Interviewer: The target is UPF0102 protein AN396_10760, from unclassified Candidatus Epulonipiscium.

Target sequence: MQERKTSVEIGKYYEDVAAQFLIDKGYTILKRNYRKKYEGEIDIICQRDDNIVFVEVKYRKSVRYGFPREFITYKKQNRIITVSKYYMMEEYNYDAVYTYDVIEICNDNINHIENAFFGG

Starting binder: MSARERREALIREARELIEVLREIGLPETAERYQRELEALMGSPISDEPSAFLAHNIVLQIKREIRRKLAAQ

This is the structural model for those sequences.
Amino acid sequence: MQERKTSVEIGKYYEDVAAQFLIDKGYTILKRNYRKKYEGEIDIICQRDDNIVFVEVKYRKSVRYGFPREFITYKKQNRIITVSKYYMMEEYNYDAVYTYDVIEICNDNINHIENAFFGG
Amino acid sequence: MSARERREALIREARELIEVLREIGLPETAERYQRELEALMGSPISDEPSAFLAHNIVLQIKREIRRKLAAQ
């Protein structure tokens, strides 16, 4: 049975797709939808080997192959980095290396962009 | 110590560690981290998040150094 989906339900579906994609690549999911009130939210936090990975999931409805991917704005980066700092502090004594990744989903294509935050 | 002061101290440490990478025979790795550090310094990211990122760069370089020395 198919019901009319809200933007929230569509977003959750694509986050589920991204999470499964990461699991299939050998990542361990640590947390989803980690939120700090007034600061922001991180879609997926996962781990591979000794690296913690903070993942932003982006869905694009109808871009054909070859369409340039959009950059995450510095304002959004600021928020994600700030929220990730809270996560790392709550796991105190965590002296691990971490990266910021993007999973871009366009139609049936999943593009995993590792170390996607540049220029800090 | 302020976020700005922490950021500046961490950037100085990263520069020193990048030089260590060159000295121990990892010049391509040093150049990669140099570019990453320069991008951080030129970004409009706020001081607190920027200090957090600078610390991550320091940790990454220290791990590279440890791995290189352990392989000897």

Designer: Every structure and outcome here is computed; nothing comes from measurement.

Interviewer: Would you keep the binder mutation E48M or drop it?

Designer: Either way; predicted binding hardly shifts, so the starting design remains the running best. In helix 3, Glu48 forms a salt bridge with the target's Lys85. Methionine instead rests against Lys85 and Thr82, perhaps offsetting that loss.

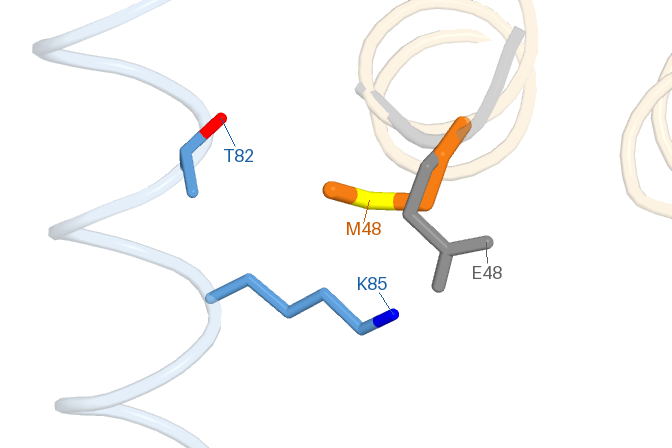
E48M beside Thr82 and Lys85, with the old side chain gray, the new one orange and target residues blue. Only one of the repeated predictions is pictured each time, with dashes for its possible hydrogen bonds; the text goes by what most predictions agree on, which may be fewer bonds.

Interviewer: Could N56Y weaken the interaction?

Designer: Yes, it is predicted to weaken it greatly. Asn56, in helix 3, lies against the target's Tyr98 and hydrogen-bonds to its backbone. Tyrosine leaves no reliable binding pose, possibly because its ring cannot fit so close to that strand.

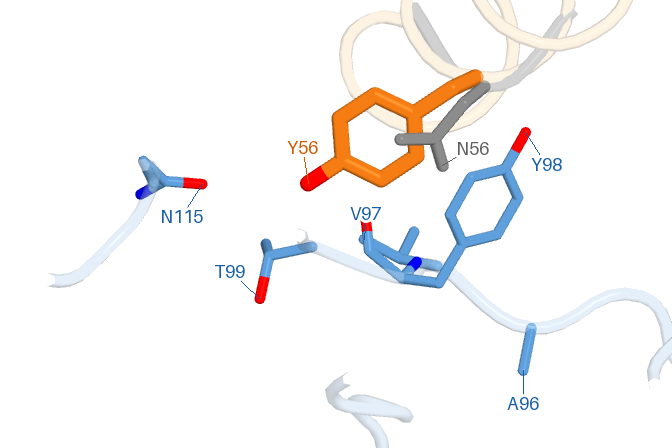
N56Y overlaid on the earlier pose, near target residues Val97, Tyr98 and Thr99.

Interviewer: Would N56M outcompete the running best?

Designer: No, it is expected to lose badly, with no convincing pose. Methionine is slimmer than tyrosine but cannot supply the hydrogen bond, so bulk is probably not the whole problem.

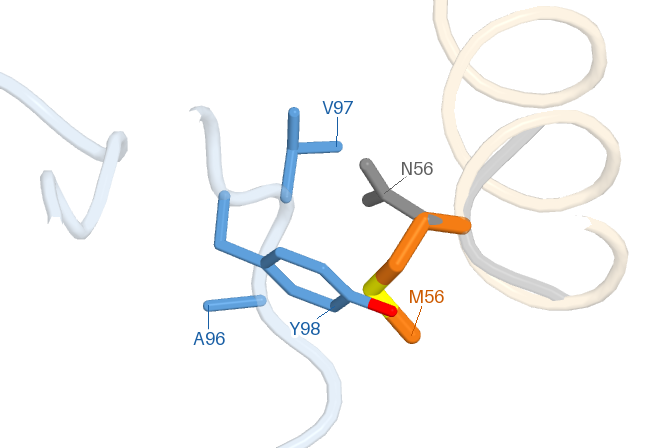
N56M overlaid on the earlier pose, near target residues Ala96, Val97 and Tyr98.

Interviewer: Is the N56D version a better binder?

Designer: No, it's a far poorer one in the predictions, again without a dependable pose. Aspartate matches asparagine's shape but lacks its donor group, suggesting that the target's Tyr98 backbone needs a hydrogen-bond donor.

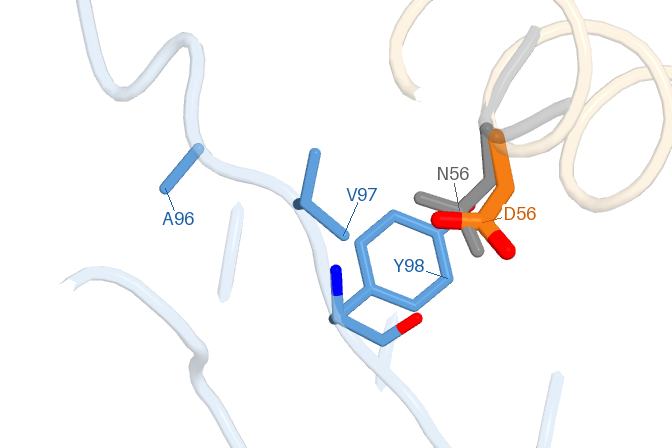
N56D overlaid on the earlier pose, near target residues Ala96, Val97 and Tyr98.

Interviewer: Would you keep F52E together with N56G?

Designer: Drop them; predicted binding suffers severely, and the pose becomes uncertain. Phe52, in helix 3, nestles among the target's Ile81, Ser84, Lys85, Met88 and Tyr98. Glutamate brings charge to that largely hydrophobic patch, while glycine removes the binder's Asn56 amide. Either could be responsible.

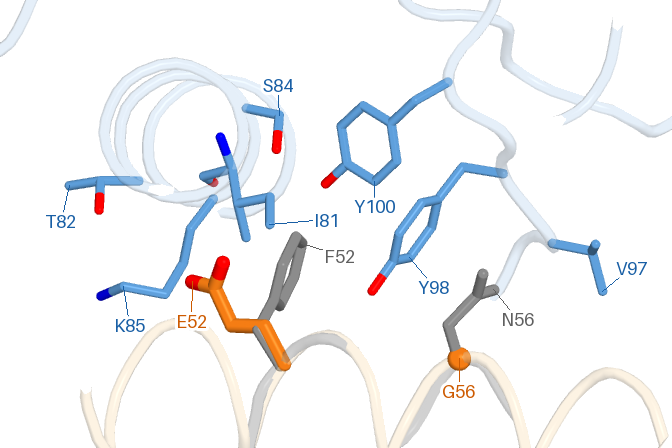
F52E and N56G overlaid on the earlier pose, near target residues Ile81, Lys85 and Tyr98.

Interviewer: Could I45A with L53N weaken the interaction?

Designer: Yes, drastically, by prediction; no trustworthy pose emerges. The binder's loop residue Ile45 touches the target's Tyr74 and Asn78, while Leu53, in helix 3, meets the target's Ile81 and Tyr100. Both mutations remove hydrophobic surface, and their effects can't be separated.

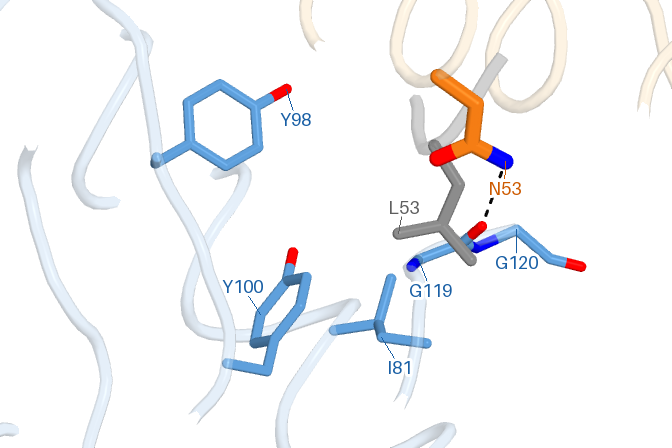
L53N near target residues Ile81, Tyr98 and Tyr100.

Interviewer: Would Q60K outcompete the running best?

Designer: Yes, it is predicted to, and it becomes the running best. Glutamine and lysine at this helix 3 position both lean on the target's Val97, so the contacts don't explain the gain.

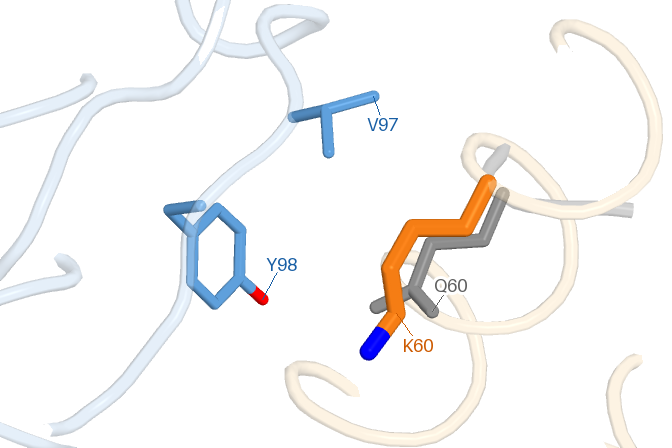
Q60K near target residues Val97 and Tyr98.

Interviewer: Is the I45S version a better binder?

Designer: No, it's predicted to be much poorer, with no clear placement on the target. Ile45 now covers the target's Tyr74, Asn78 and Ile81, a surface that small, polar serine probably cannot fill.

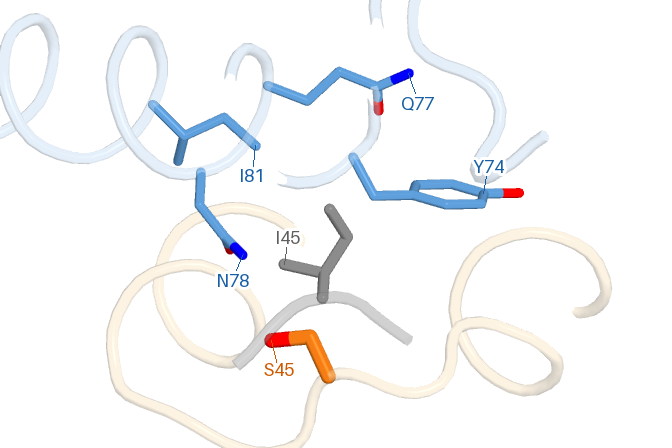
I45S overlaid on the earlier pose, near target residues Tyr74, Asn78 and Ile81.

Interviewer: Would you keep L53F or drop it?

Designer: Drop it; modelled binding suffers. Phenylalanine retains leucine's contacts with the target's Ile81 and Tyr100 and adds Phe118, but the binder's Phe52 loses touch with Ile81. The rigid ring may crowd its neighbor.

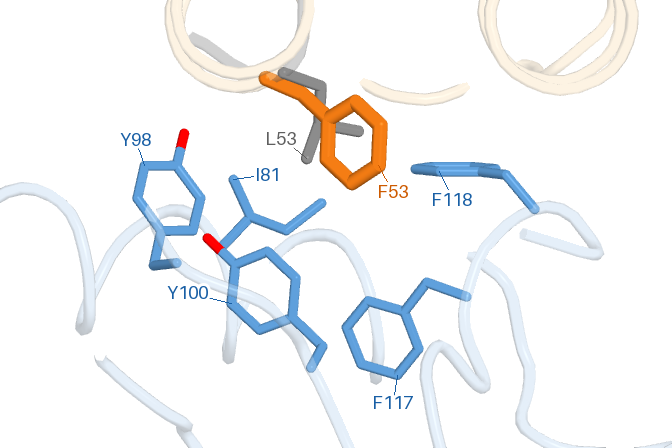
L53F near target residues Ile81, Tyr100 and Phe118.

Interviewer: Could A39F with E48L weaken the interaction?

Designer: Yes, a large loss is predicted, with no reliable pose. Ala39, in helix 2, sits against the target's Phe118, where a ring may not fit. Leucine gives up the salt bridge to the target's Lys85. Methionine's tolerance at position 48 points toward A39F, but doesn't isolate it.

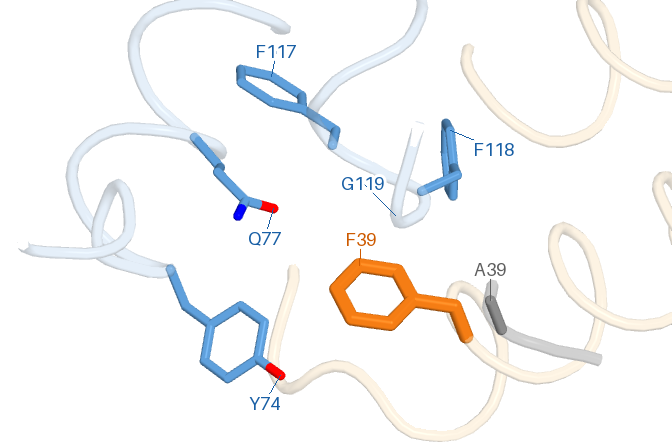
A39F near target residues Tyr74, Phe117 and Phe118.

Interviewer: Would A39S outcompete the running best?

Designer: Probably not; they look evenly matched in the predictions, so Ala39 stays. Serine touches the target's Phe118 just as alanine does, suggesting that either small side chain serves.

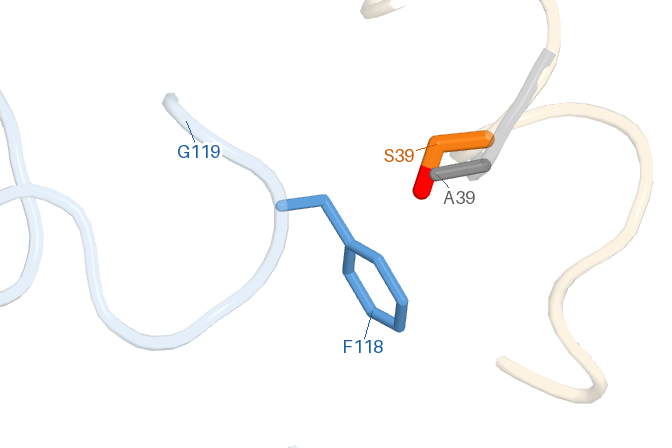
A39S near target residues Phe118 and Gly119.

Interviewer: Is the N56T version a better binder?

Designer: No, its predicted binding is far poorer, and its pose is unresolved. Threonine can donate a hydrogen bond, but it is shorter and branched, and may not reach the target's Tyr98 backbone as asparagine does.

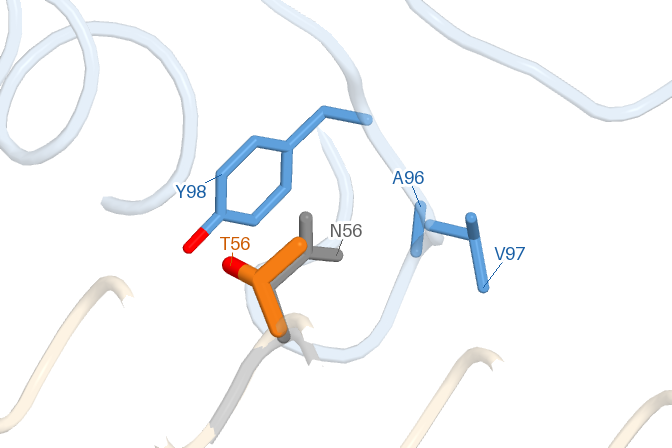
N56T overlaid on the earlier pose, near target residues Ala96, Val97 and Tyr98.

Interviewer: Would you keep I45Y or drop it?

Designer: Keep it; predicted binding improves, making this the running best. Tyrosine holds on to the target's Tyr74 and Ile81, gives up Asn78, reaches Phe118, and both touches and hydrogen-bonds to Gln77. A broad ring with a polar tip seems to suit this mixed surface.

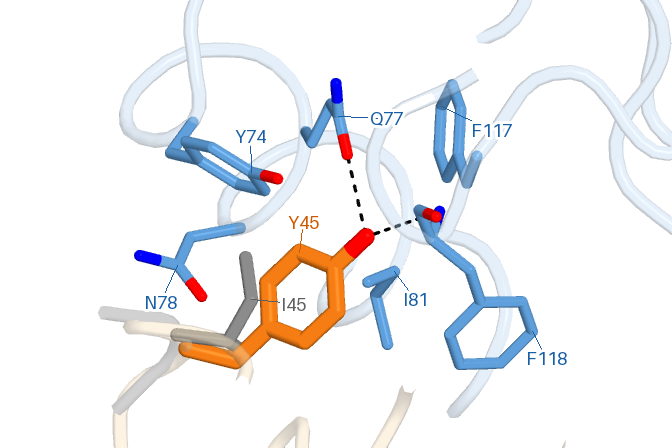
I45Y near target residues Tyr74, Gln77, Ile81 and Phe118.

Interviewer: Could H55L weaken the interaction?

Designer: Yes, the predictions say it does. His55, in helix 3, rests on the target's Tyr94, which leucine only grazes, and the binder's Phe52 loses contact with the target's Ile81. Histidine's flat ring may help seat the helix.

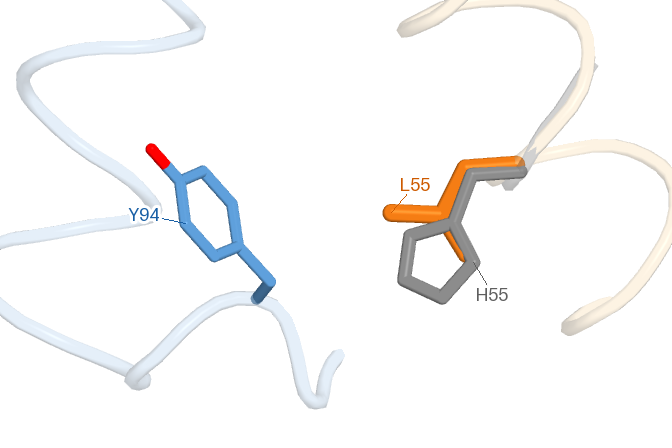
H55L beside the target's Tyr94.

Interviewer: Would P49N outcompete the running best?

Designer: Yes, it is expected to win and is carried forward. Proline, early in helix 3, only touches the target's Ile81. Asparagine keeps that contact and hydrogen-bonds to the target's Thr82, Lys85 and Asn78, including the Asn78 backbone, which plausibly explains the gain. Meanwhile, the binder's Tyr45 shifts its packing from the target's Gln77 to Asn78, and the binder's Phe52 leaves the target's Ser84.

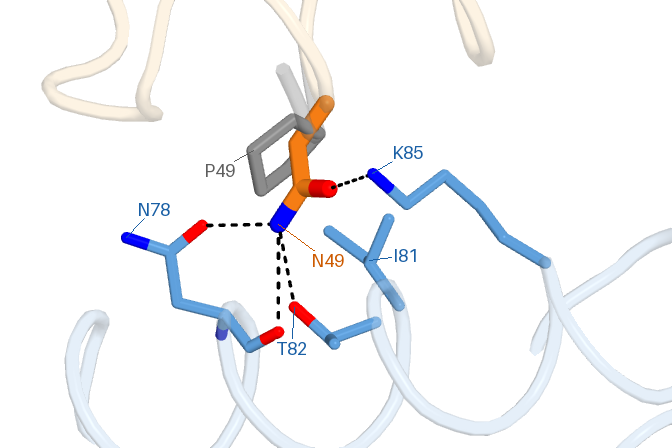
P49N near target residues Asn78, Ile81, Thr82 and Lys85.

Interviewer: Is the F52L version a better binder?

Designer: No, it's predicted to be poorer. Leucine retains contact with the target's Lys85 and a backbone hydrogen bond to Tyr98, but loses the ring's packing against Ile81, Met88, Tyr94 and Tyr98. The binder's Asn49 also loses its bond to Lys85. Hydrophobicity alone seems insufficient here.

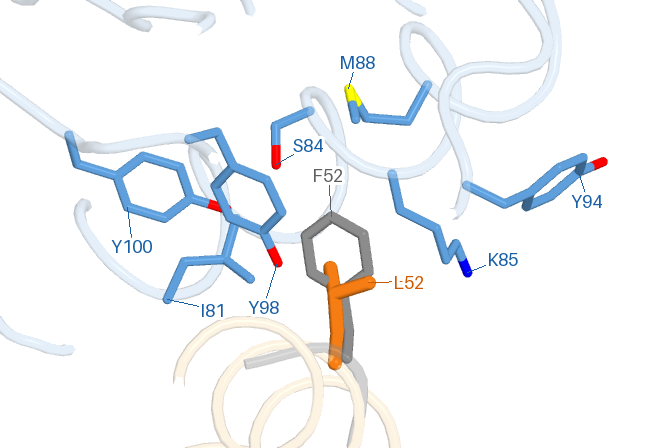
F52L near target residues Ile81, Lys85, Met88, Tyr94 and Tyr98.

Interviewer: Would you keep E23A together with S43A?

Designer: Keep them; computed binding improves, so this variant becomes the running best. Position 23, in helix 1, has no lasting target contact before or after. In the loop, Ser43 only brushes the target's Tyr74 and Phe118, whereas alanine settles against Tyr74, and the binder's Pro44 gains a backbone hydrogen bond to the target's Asn78. The loop may sit better, though neither mutation can be credited alone.

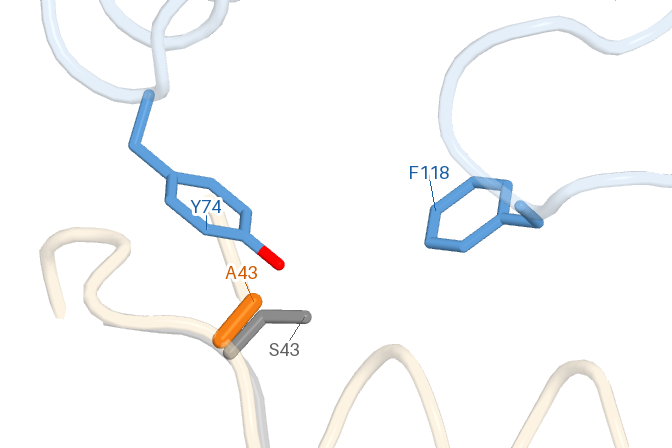
S43A near target residues Tyr74 and Phe118.

Interviewer: Could E36H with L53M weaken the interaction?

Designer: Unlikely; predicted binding stays similar, and the pair isn't carried forward. In helix 2, histidine keeps glutamate's contact with the target's Phe118 and adds Asn115. Methionine matches leucine's contacts with the target's Ile81, Tyr100 and Phe118. The binder's Lys60 gains a hydrogen bond to the target's Tyr98 backbone, without evident net benefit.

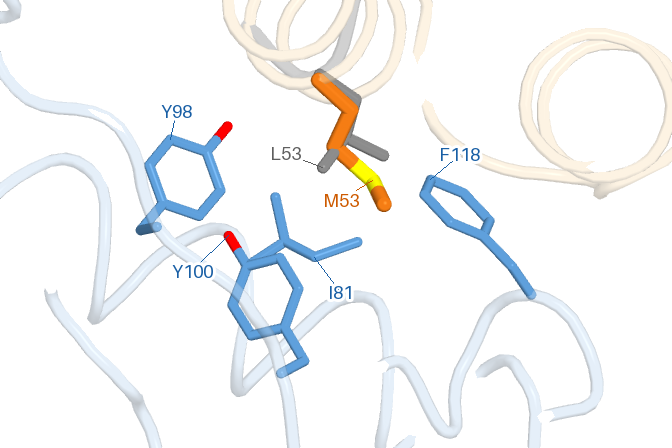
L53M near target residues Ile81, Tyr100 and Phe118.

Interviewer: Which design is best overall?

Designer: The one carrying Q60K, I45Y, P49N, E23A and S43A. Its modelled interface is confident, and it is predicted to bind far better than the starting design.

Final binder: MSARERREALIREARELIEVLRAIGLPETAERYQRELEALMGAPYSDENSAFLAHNIVLKIKREIRRKLAAQ

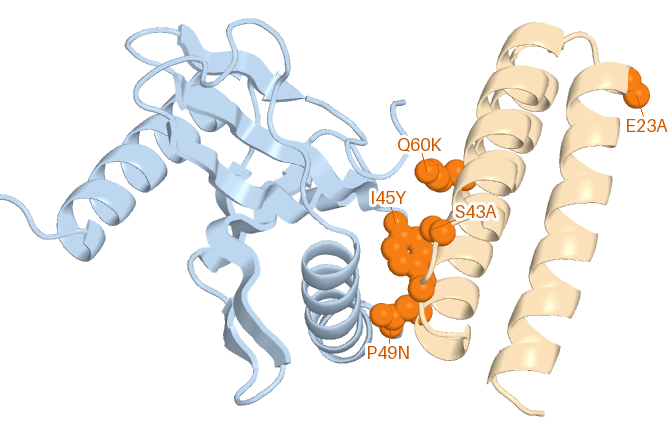
The final complex, with the target pale blue, the binder pale orange and side chains that differ from the start as orange spheres.

Interviewer: What does this target want from a binder?

Designer: The predictions favor an interface built on helix 3 and the preceding loop. At its center are the binder's Asn56, bonded to the target's Tyr98 backbone, and Phe52, spanning the target's hydrophobic patch around Ile81 and Met88. Position 53 suits leucine, and perhaps methionine. They also favor tyrosine at 45 for the target's Tyr74, Gln77 and Phe118, asparagine at 49 for its Asn78, Thr82 and Lys85, histidine at 55 and lysine at 60.

A small residue suits 39, and alanine may help at 43. In the final model, the binder's Glu48 and Arg67 form salt bridges with the target's Lys85 and Asp50, respectively, and the binder's Arg63 hydrogen-bonds to the target's Asn51. The predictions argue against replacing Asn56, shrinking the side chain at 45 or 52, and putting phenylalanine at 53, leucine at 55 or, less certainly, a bulky ring at 39.